A minibinder against an acyl carrier protein from Actinomycetes bacterium

The binder covers one face of a helix in this acyl carrier protein, the edge of the neighbouring strand and the tail that follows it. The structures and outcomes described here are a model's predictions, and none has been measured in the laboratory.

Target sequence: MIEVKIDVKLTSDRQLLNTDPVDIFDALAEVFFDDESVTEQDMAADYGIMKIDMDMWVSTNSVEEAFAIGVQAVKAAISAAAKQVPWVSAEIDSISAGQLEAA

Starting binder, 79 residues: LLLMIEFRVGKYSFRIMFYPIENDENGDPLIHIIVERLDDGEEILESEGLLEGEPTNDELAELIKEVKEEVEEKVEEEQ

Computed backbone of the complex, before any changes:
Amino acid sequence: MIEVKIDVKLTSDRQLLNTDPVDIFDALAEVFFDDESVTEQDMAADYGIMKIDMDMWVSTNSVEEAFAIGVQAVKAAISAAAKQVPWVSAEIDSISAGQLEAA
Amino acid sequence: LLLMIEFRVGKYSFRIMFYPIENDENGDPLIHIIVERLDDGEEILESEGLLEGEPTNDELAELIKEVKEEVEEKVEEEQ
């Protein structure tokens, strides 16, 4: 299995309410954790820098396939979240795939 | 966008780093590609790619595959 870690940056054209980051996190999670193409999903947020880390594992030996599946899973979650919280934009900021921690 | 890919060839591990550098004189984006062998940190490959606009996910996946294949060829040549 190959681990994929994707960082998502939150932005908005207007000032956000204190609840807005939690609302977008929940909207992303609703789709992300139900996605059957990936496993071992984990999400963490740092609202001080407006980023959400979305981590997953893909059952493949191909790092390029893991990249494609992982990005699609996150893009599907972002698309669904945009319908729920349209005043918050979520964009992929960084993608890591493979065996990133050698411990 | 920062992209970092790790994979194995034989007994060695490699890391591909893709990151943008400034656009060229025509405004076309350049992506810098570096491959390191993780065992000793040796730079195996350095290349630059000129893109016409932002790459799609499929274009990035194909590029990852091409770089991986190039590393596999280099490992075979060293045997």

The binder's first strand pairs with target Asp93, Ile95 and Ala97 through backbone hydrogen bonds, while its helix lies against target Glu64, Phe67 and Val71. Each candidate carries replacements in the binder and is compared with the working design, the best found up to that point.

Adding methionine 4 to tyrosine, isoleucine 5 to arginine and lysine 65 to arginine is predicted to make binding far weaker. No reliable complex emerges. Binder Ile5 originally touches target Val63, so a charge in this hydrophobic spot may be costly, although the three replacements cannot be separated.

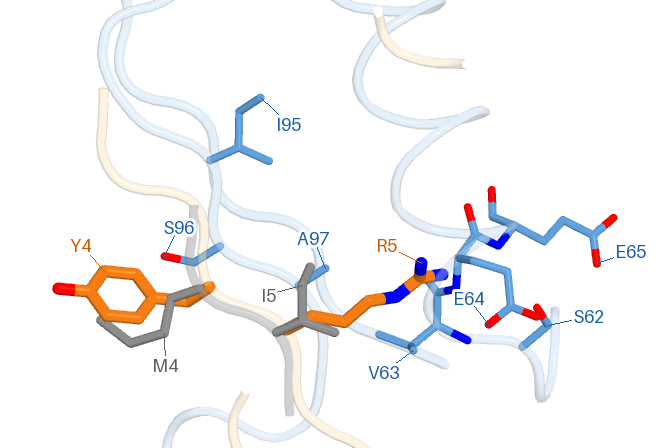
Methionine 4 to tyrosine and isoleucine 5 to arginine, overlaid on the earlier pose near target Val63 and Ile95 to Ala97, with old side chains gray, new ones orange and target residues blue. Each close-up shows one of several predicted models, with close polar atoms joined by dashes; the text counts only contacts that most of the models share.

As for leucine 1 to methionine, methionine 4 to glutamate and glutamate 6 to leucine, the binder ends up binding better in the model. Met1 adds target Ile92 to its contact with Ile95, and Glu4 gains a hydrogen bond to target Ser96. Leu6 extends along target Gly98, Gln99 and Leu100, and binder Leu38 now meets Leu100 too, suggesting a small hydrophobic cluster. All three replacements enter the working design.

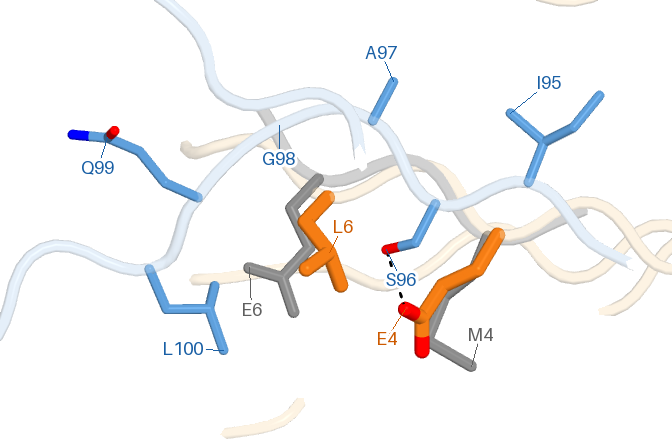
Glutamate 6 to leucine and methionine 4 to glutamate beside target Ile95 to Leu100.

The interaction made by the glutamate 4 to serine and isoleucine 64 to histidine variant loses much of the working design's predicted strength. The model cannot place this binder with confidence. Serine may be too short to reach target Ser96, and polar histidine probably suits target Phe67 less well than isoleucine does.

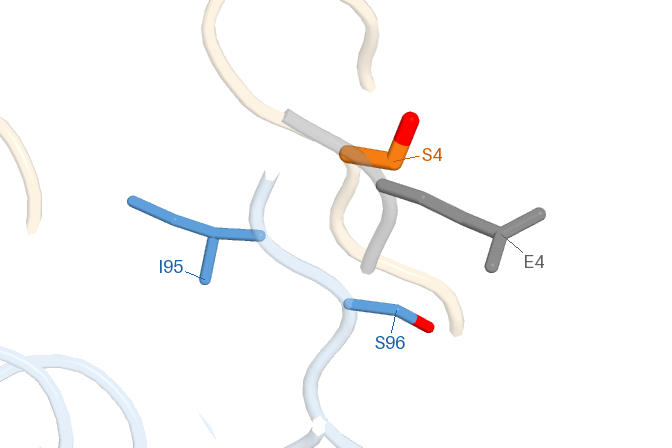
Glutamate 4 to serine, overlaid on the earlier pose near target Ile95 and Ser96.

Changing leucine 3 to alanine and isoleucine 5 to leucine is expected to lower affinity. Leu5 reaches target Phe67 and Ala97 as well as Val63, but Ala3 scarcely meets target Phe67 and Ile95. Binder Met1 loses its packing and Leu2 its backbone bond to target Asp93, as though an underfilled position 3 loosens the strand's end.

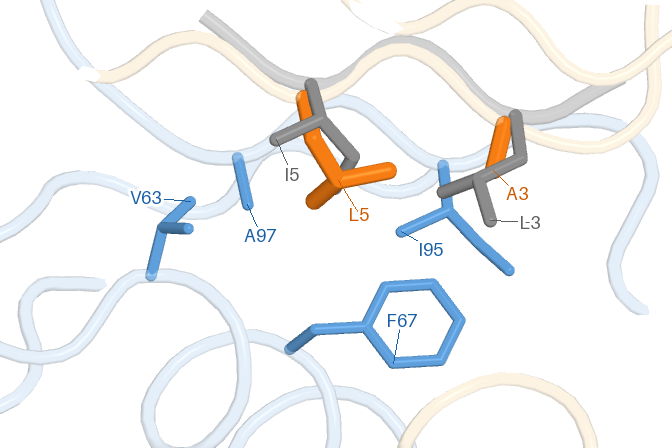
Isoleucine 5 to leucine and leucine 3 to alanine among target Val63, Phe67, Ile95 and Ala97.

Introducing leucine 3 to isoleucine and serine 13 to asparagine should tighten predicted binding. Ile3, a branched residue well suited to strands, stays against target Phe67 and Ile95, and binder Ile5 now reaches Phe67. Where Ser13 only grazes target Leu100, the longer Asn13 rests on it and hydrogen bonds to the backbone of target Glu101. Both replacements are kept.

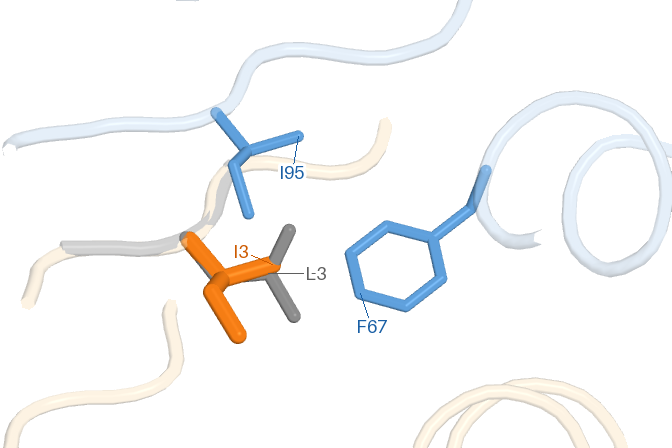
Leucine 3 to isoleucine beside target Phe67 and Ile95.

With leucine 2 to threonine and isoleucine 31 to valine, the binder is modelled to bind about as well as before. Position 2 holds target Asp93 and Ile95 through its backbone, which threonine preserves, and position 31 makes no lasting target contact. The working design is unchanged.

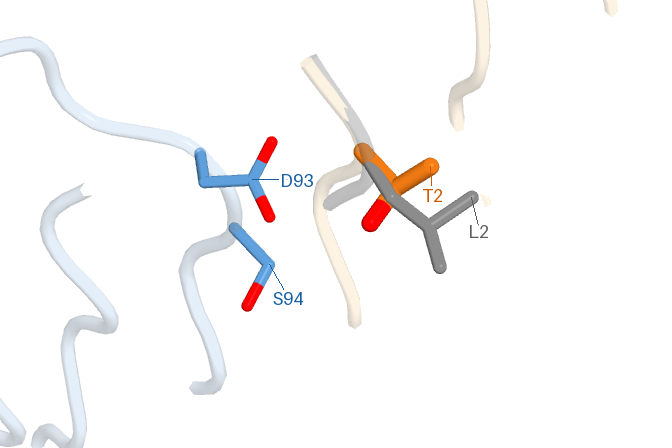
Leucine 2 to threonine near target Asp93 and Ser94.

The candidate with leucine 6 to glutamate and isoleucine 64 to alanine falls far below the working design in computed binding strength. Glu6 gives up target Gly98 and Gln99, while Ala64 no longer reaches target Phe67. Binder Met1, Glu4 and Leu38 also lose contacts. Removing hydrophobic bulk from both strand and helix plausibly explains the large drop.

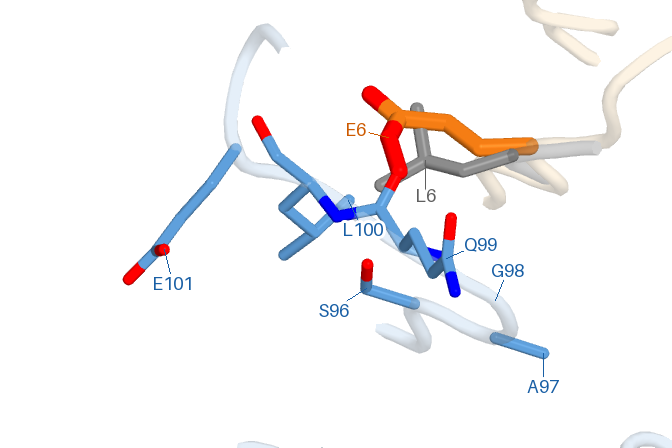
Leucine 6 to glutamate along target Ser96 to Glu101.

Changing leucine 60 to isoleucine and alanine 61 to leucine is expected to reduce affinity. Ile60 retains target Phe67, and Leu61 adds target Ala68 to its contact with Glu64. However, binder Ile64 leaves target Glu64 and binder Lys68 gains target Val63, so the extra bulk may shift the helix.

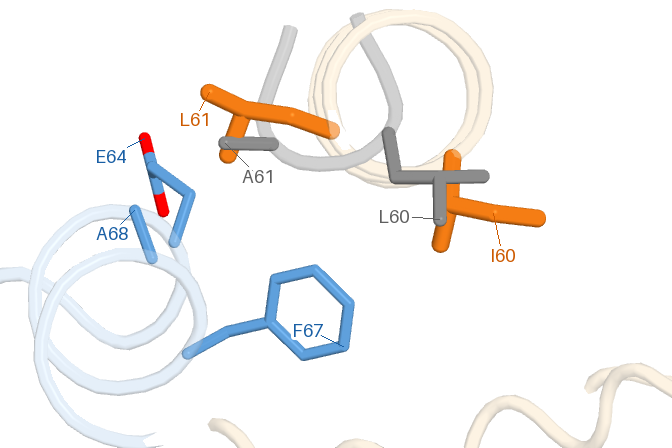
Alanine 61 to leucine and leucine 60 to isoleucine against target Glu64, Phe67 and Ala68.

Adding leucine 2 to threonine, phenylalanine 18 to leucine and asparagine 57 to alanine is predicted to make binding tighter. Thr2 preserves the strand pairing, and position 18 has no stable target contact. Ala57 keeps target Val71 but gives up the packing and hydrogen bond of Asn57 with target Lys75. The contacts do not explain the gain, though alanine generally favors helices. All three are carried forward.

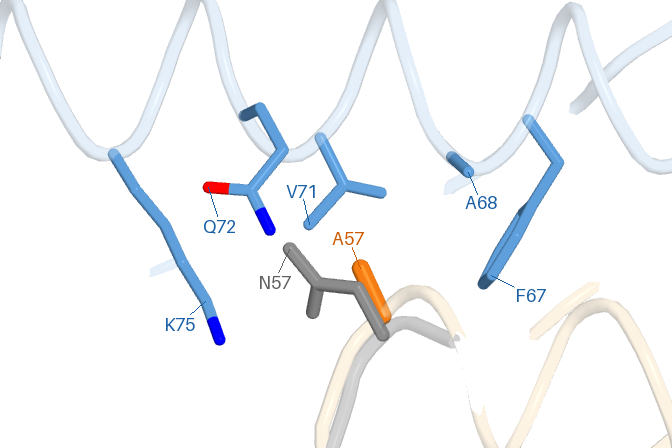
Asparagine 57 to alanine near target Val71 and Lys75.

As for threonine 2 to histidine, alanine 61 to valine and lysine 65 to tyrosine, predicted binding ends up worse. His2 keeps the backbone bonds. Val61 adds target Phe67 and Ala68, but Tyr65 largely abandons target Glu64, which suits the positive lysine. Binder Ala57 and Ile64 lose target Val71 and Glu64 respectively, again suggesting a displaced helix.

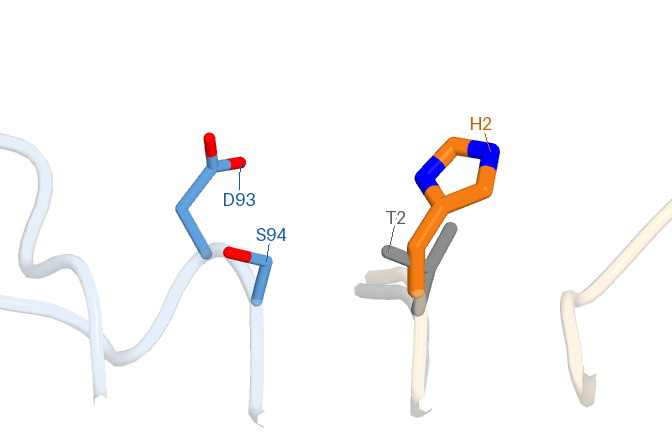
Threonine 2 to histidine near target Asp93 and Ser94.

The variant with threonine 2 to phenylalanine and alanine 57 to tyrosine loses modelled binding strength against the working design. Phe2 leaves the pairing intact. Tyr57 spreads beyond target Val71 to Lys75, Ile92 and Ile95, while binder Ala61 moves from target Glu64 to Phe67. The ring may gain its contacts at the expense of the helix's fit.

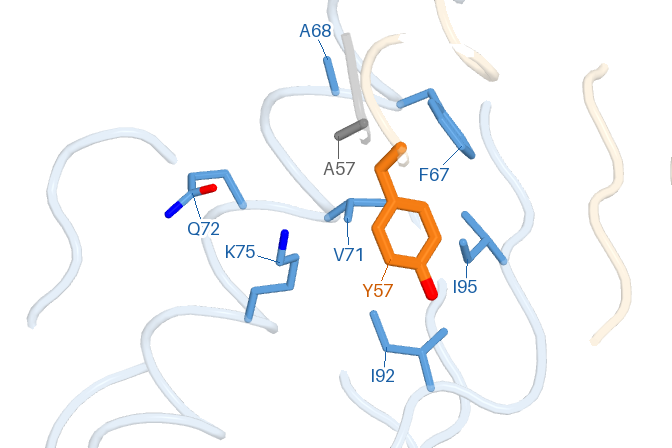
Alanine 57 to tyrosine among target Val71, Lys75, Ile92 and Ile95.

Changing leucine 6 to phenylalanine and alanine 61 to isoleucine is expected to lower affinity sharply. Phe6 touches the same tail residues as leucine, whereas Ile61 trades target Glu64 for Phe67 and Ala68. Binder Glu4 loses its hydrogen bond to target Ser96, and binder Ala57 and Ile64 lose helix contacts. Crowding at either site could be responsible.

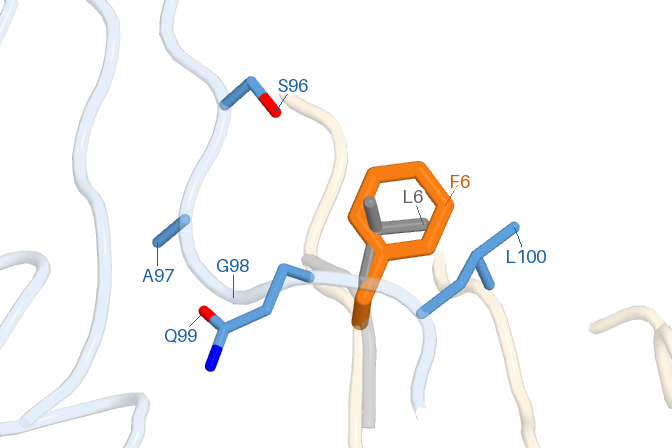
Leucine 6 to phenylalanine along target Ser96 to Leu100.

Introducing proline 29 to threonine and glycine 49 to histidine should strengthen binding, according to the model. Neither position holds a target contact before or after, so any benefit is presumably indirect. Both lie in strands, where proline and glycine are often unfavorable. The pair joins the working design.

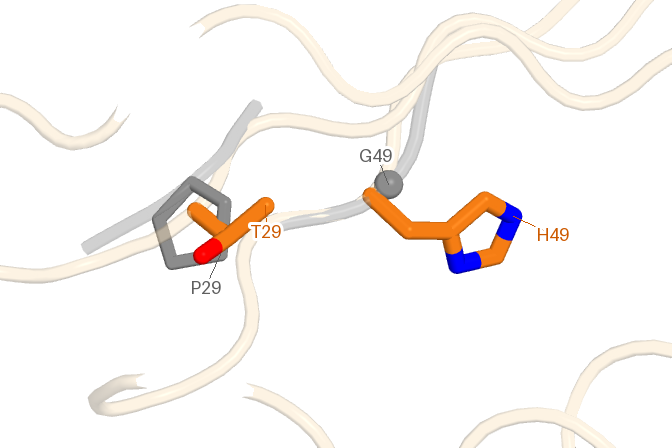
Proline 29 to threonine and glycine 49 to histidine, with no target residue close enough to show.

With isoleucine 3 to leucine, alanine 61 to glycine and lysine 65 to glutamate, the binder is predicted to bind far worse. Leu3 retains target Phe67 and Ile95. Gly61 hardly reaches target Glu64, and Glu65 puts a negative charge beside that same acidic residue, probably repelling it. Binder Ile64 also loses that contact, and binder Arg8 loses a hydrogen bond to the backbone of target Glu101.

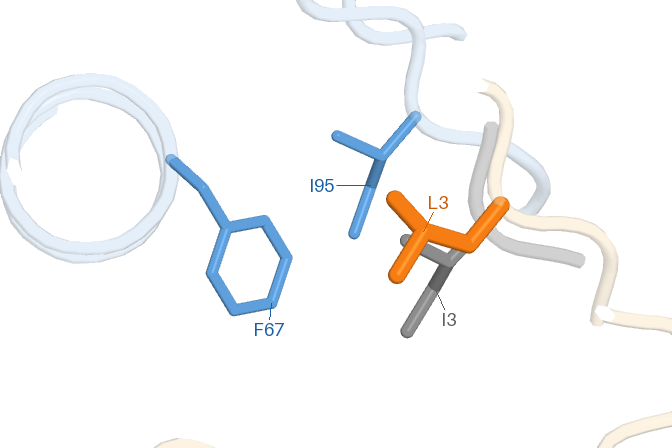
Isoleucine 3 to leucine beside target Phe67 and Ile95.

The candidate with asparagine 13 to leucine, alanine 61 to leucine and lysine 68 to alanine loses a great deal of computed binding strength. Its placement is too uncertain to assign contacts. Chemically, Leu13 cannot supply the side-chain hydrogen bond to target Glu101, Ala68 cannot form the salt bridge with target Glu64, and Leu61 may crowd the helices.

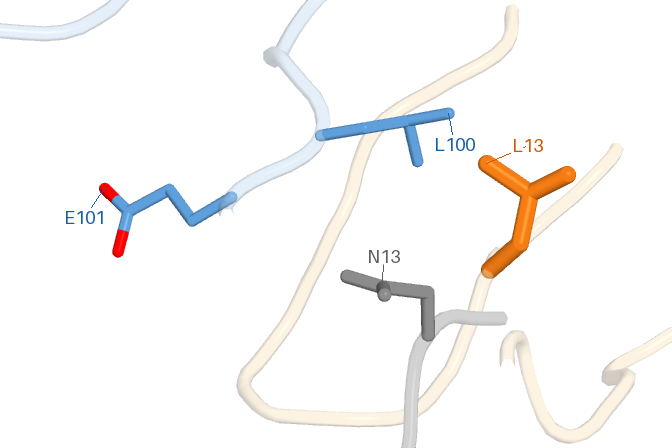
Asparagine 13 to leucine, overlaid on the earlier pose near target Leu100 and Glu101.

Changing leucine 6 to phenylalanine, alanine 61 to valine and lysine 68 to arginine is expected to lower affinity. Arg68 preserves the salt bridge, but Phe6 loses target Gln99 and Val61 moves from target Glu64 to Phe67. Binder Glu4 and Arg8 lose hydrogen bonds, and Ala57 leaves target Val71. Larger side chains again seem to disturb their neighbours.

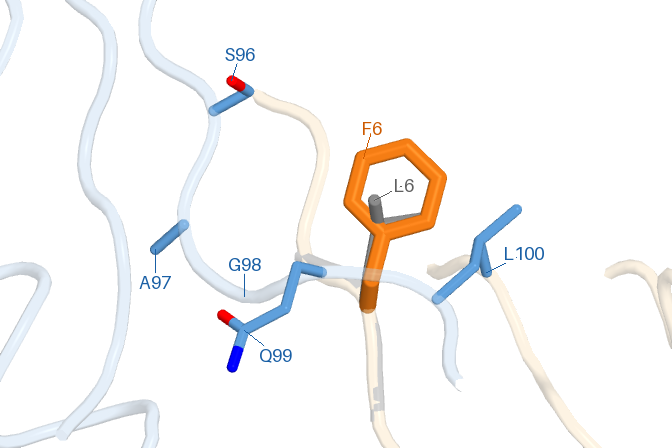
Leucine 6 to phenylalanine beside target Gly98, Gln99 and Leu100.

The best design overall is the candidate that adds Thr29 and His49. It has a confidently modelled interface and is predicted to bind far better than the starting binder.

Final sequence: MTIEILFRVGKYNFRIMLYPIENDENGDTLIHIIVERLDDGEEILESEHLLEGEPTADELAELIKEVKEEVEEKVEEEQ

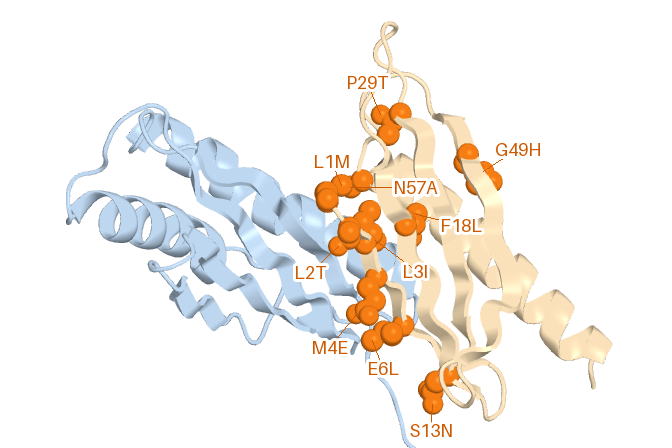
The final complex, with the target pale blue, the binder pale orange and side chains that differ from the start as orange spheres.

Because the replacements come in groups, individual preferences remain inferences. The predictions favor a binder strand that pairs with target Asp93, Ile95 and Ala97, with some freedom of side chain at position 2. Medium-sized aliphatic residues at binder positions 3, 5, 60 and 64 surround target Phe67, and binder Glu4 supplies a hydrogen bond to target Ser96. At the tail, binder Leu6 and Leu38 cover target Leu100, while binder Asn13 and Arg8 hydrogen bond to the backbone of target Glu101.

Along the target helix, the predictions favor alanine at binder positions 57 and 61 and lysine at 65 and 68, next to target Glu64. They argue against shrinking the hydrophobic residues around target Phe67 or making them polar, placing an acid beside target Glu64, putting an aromatic ring at binder position 6 or 57, and using either glycine or a bulkier residue at binder position 61.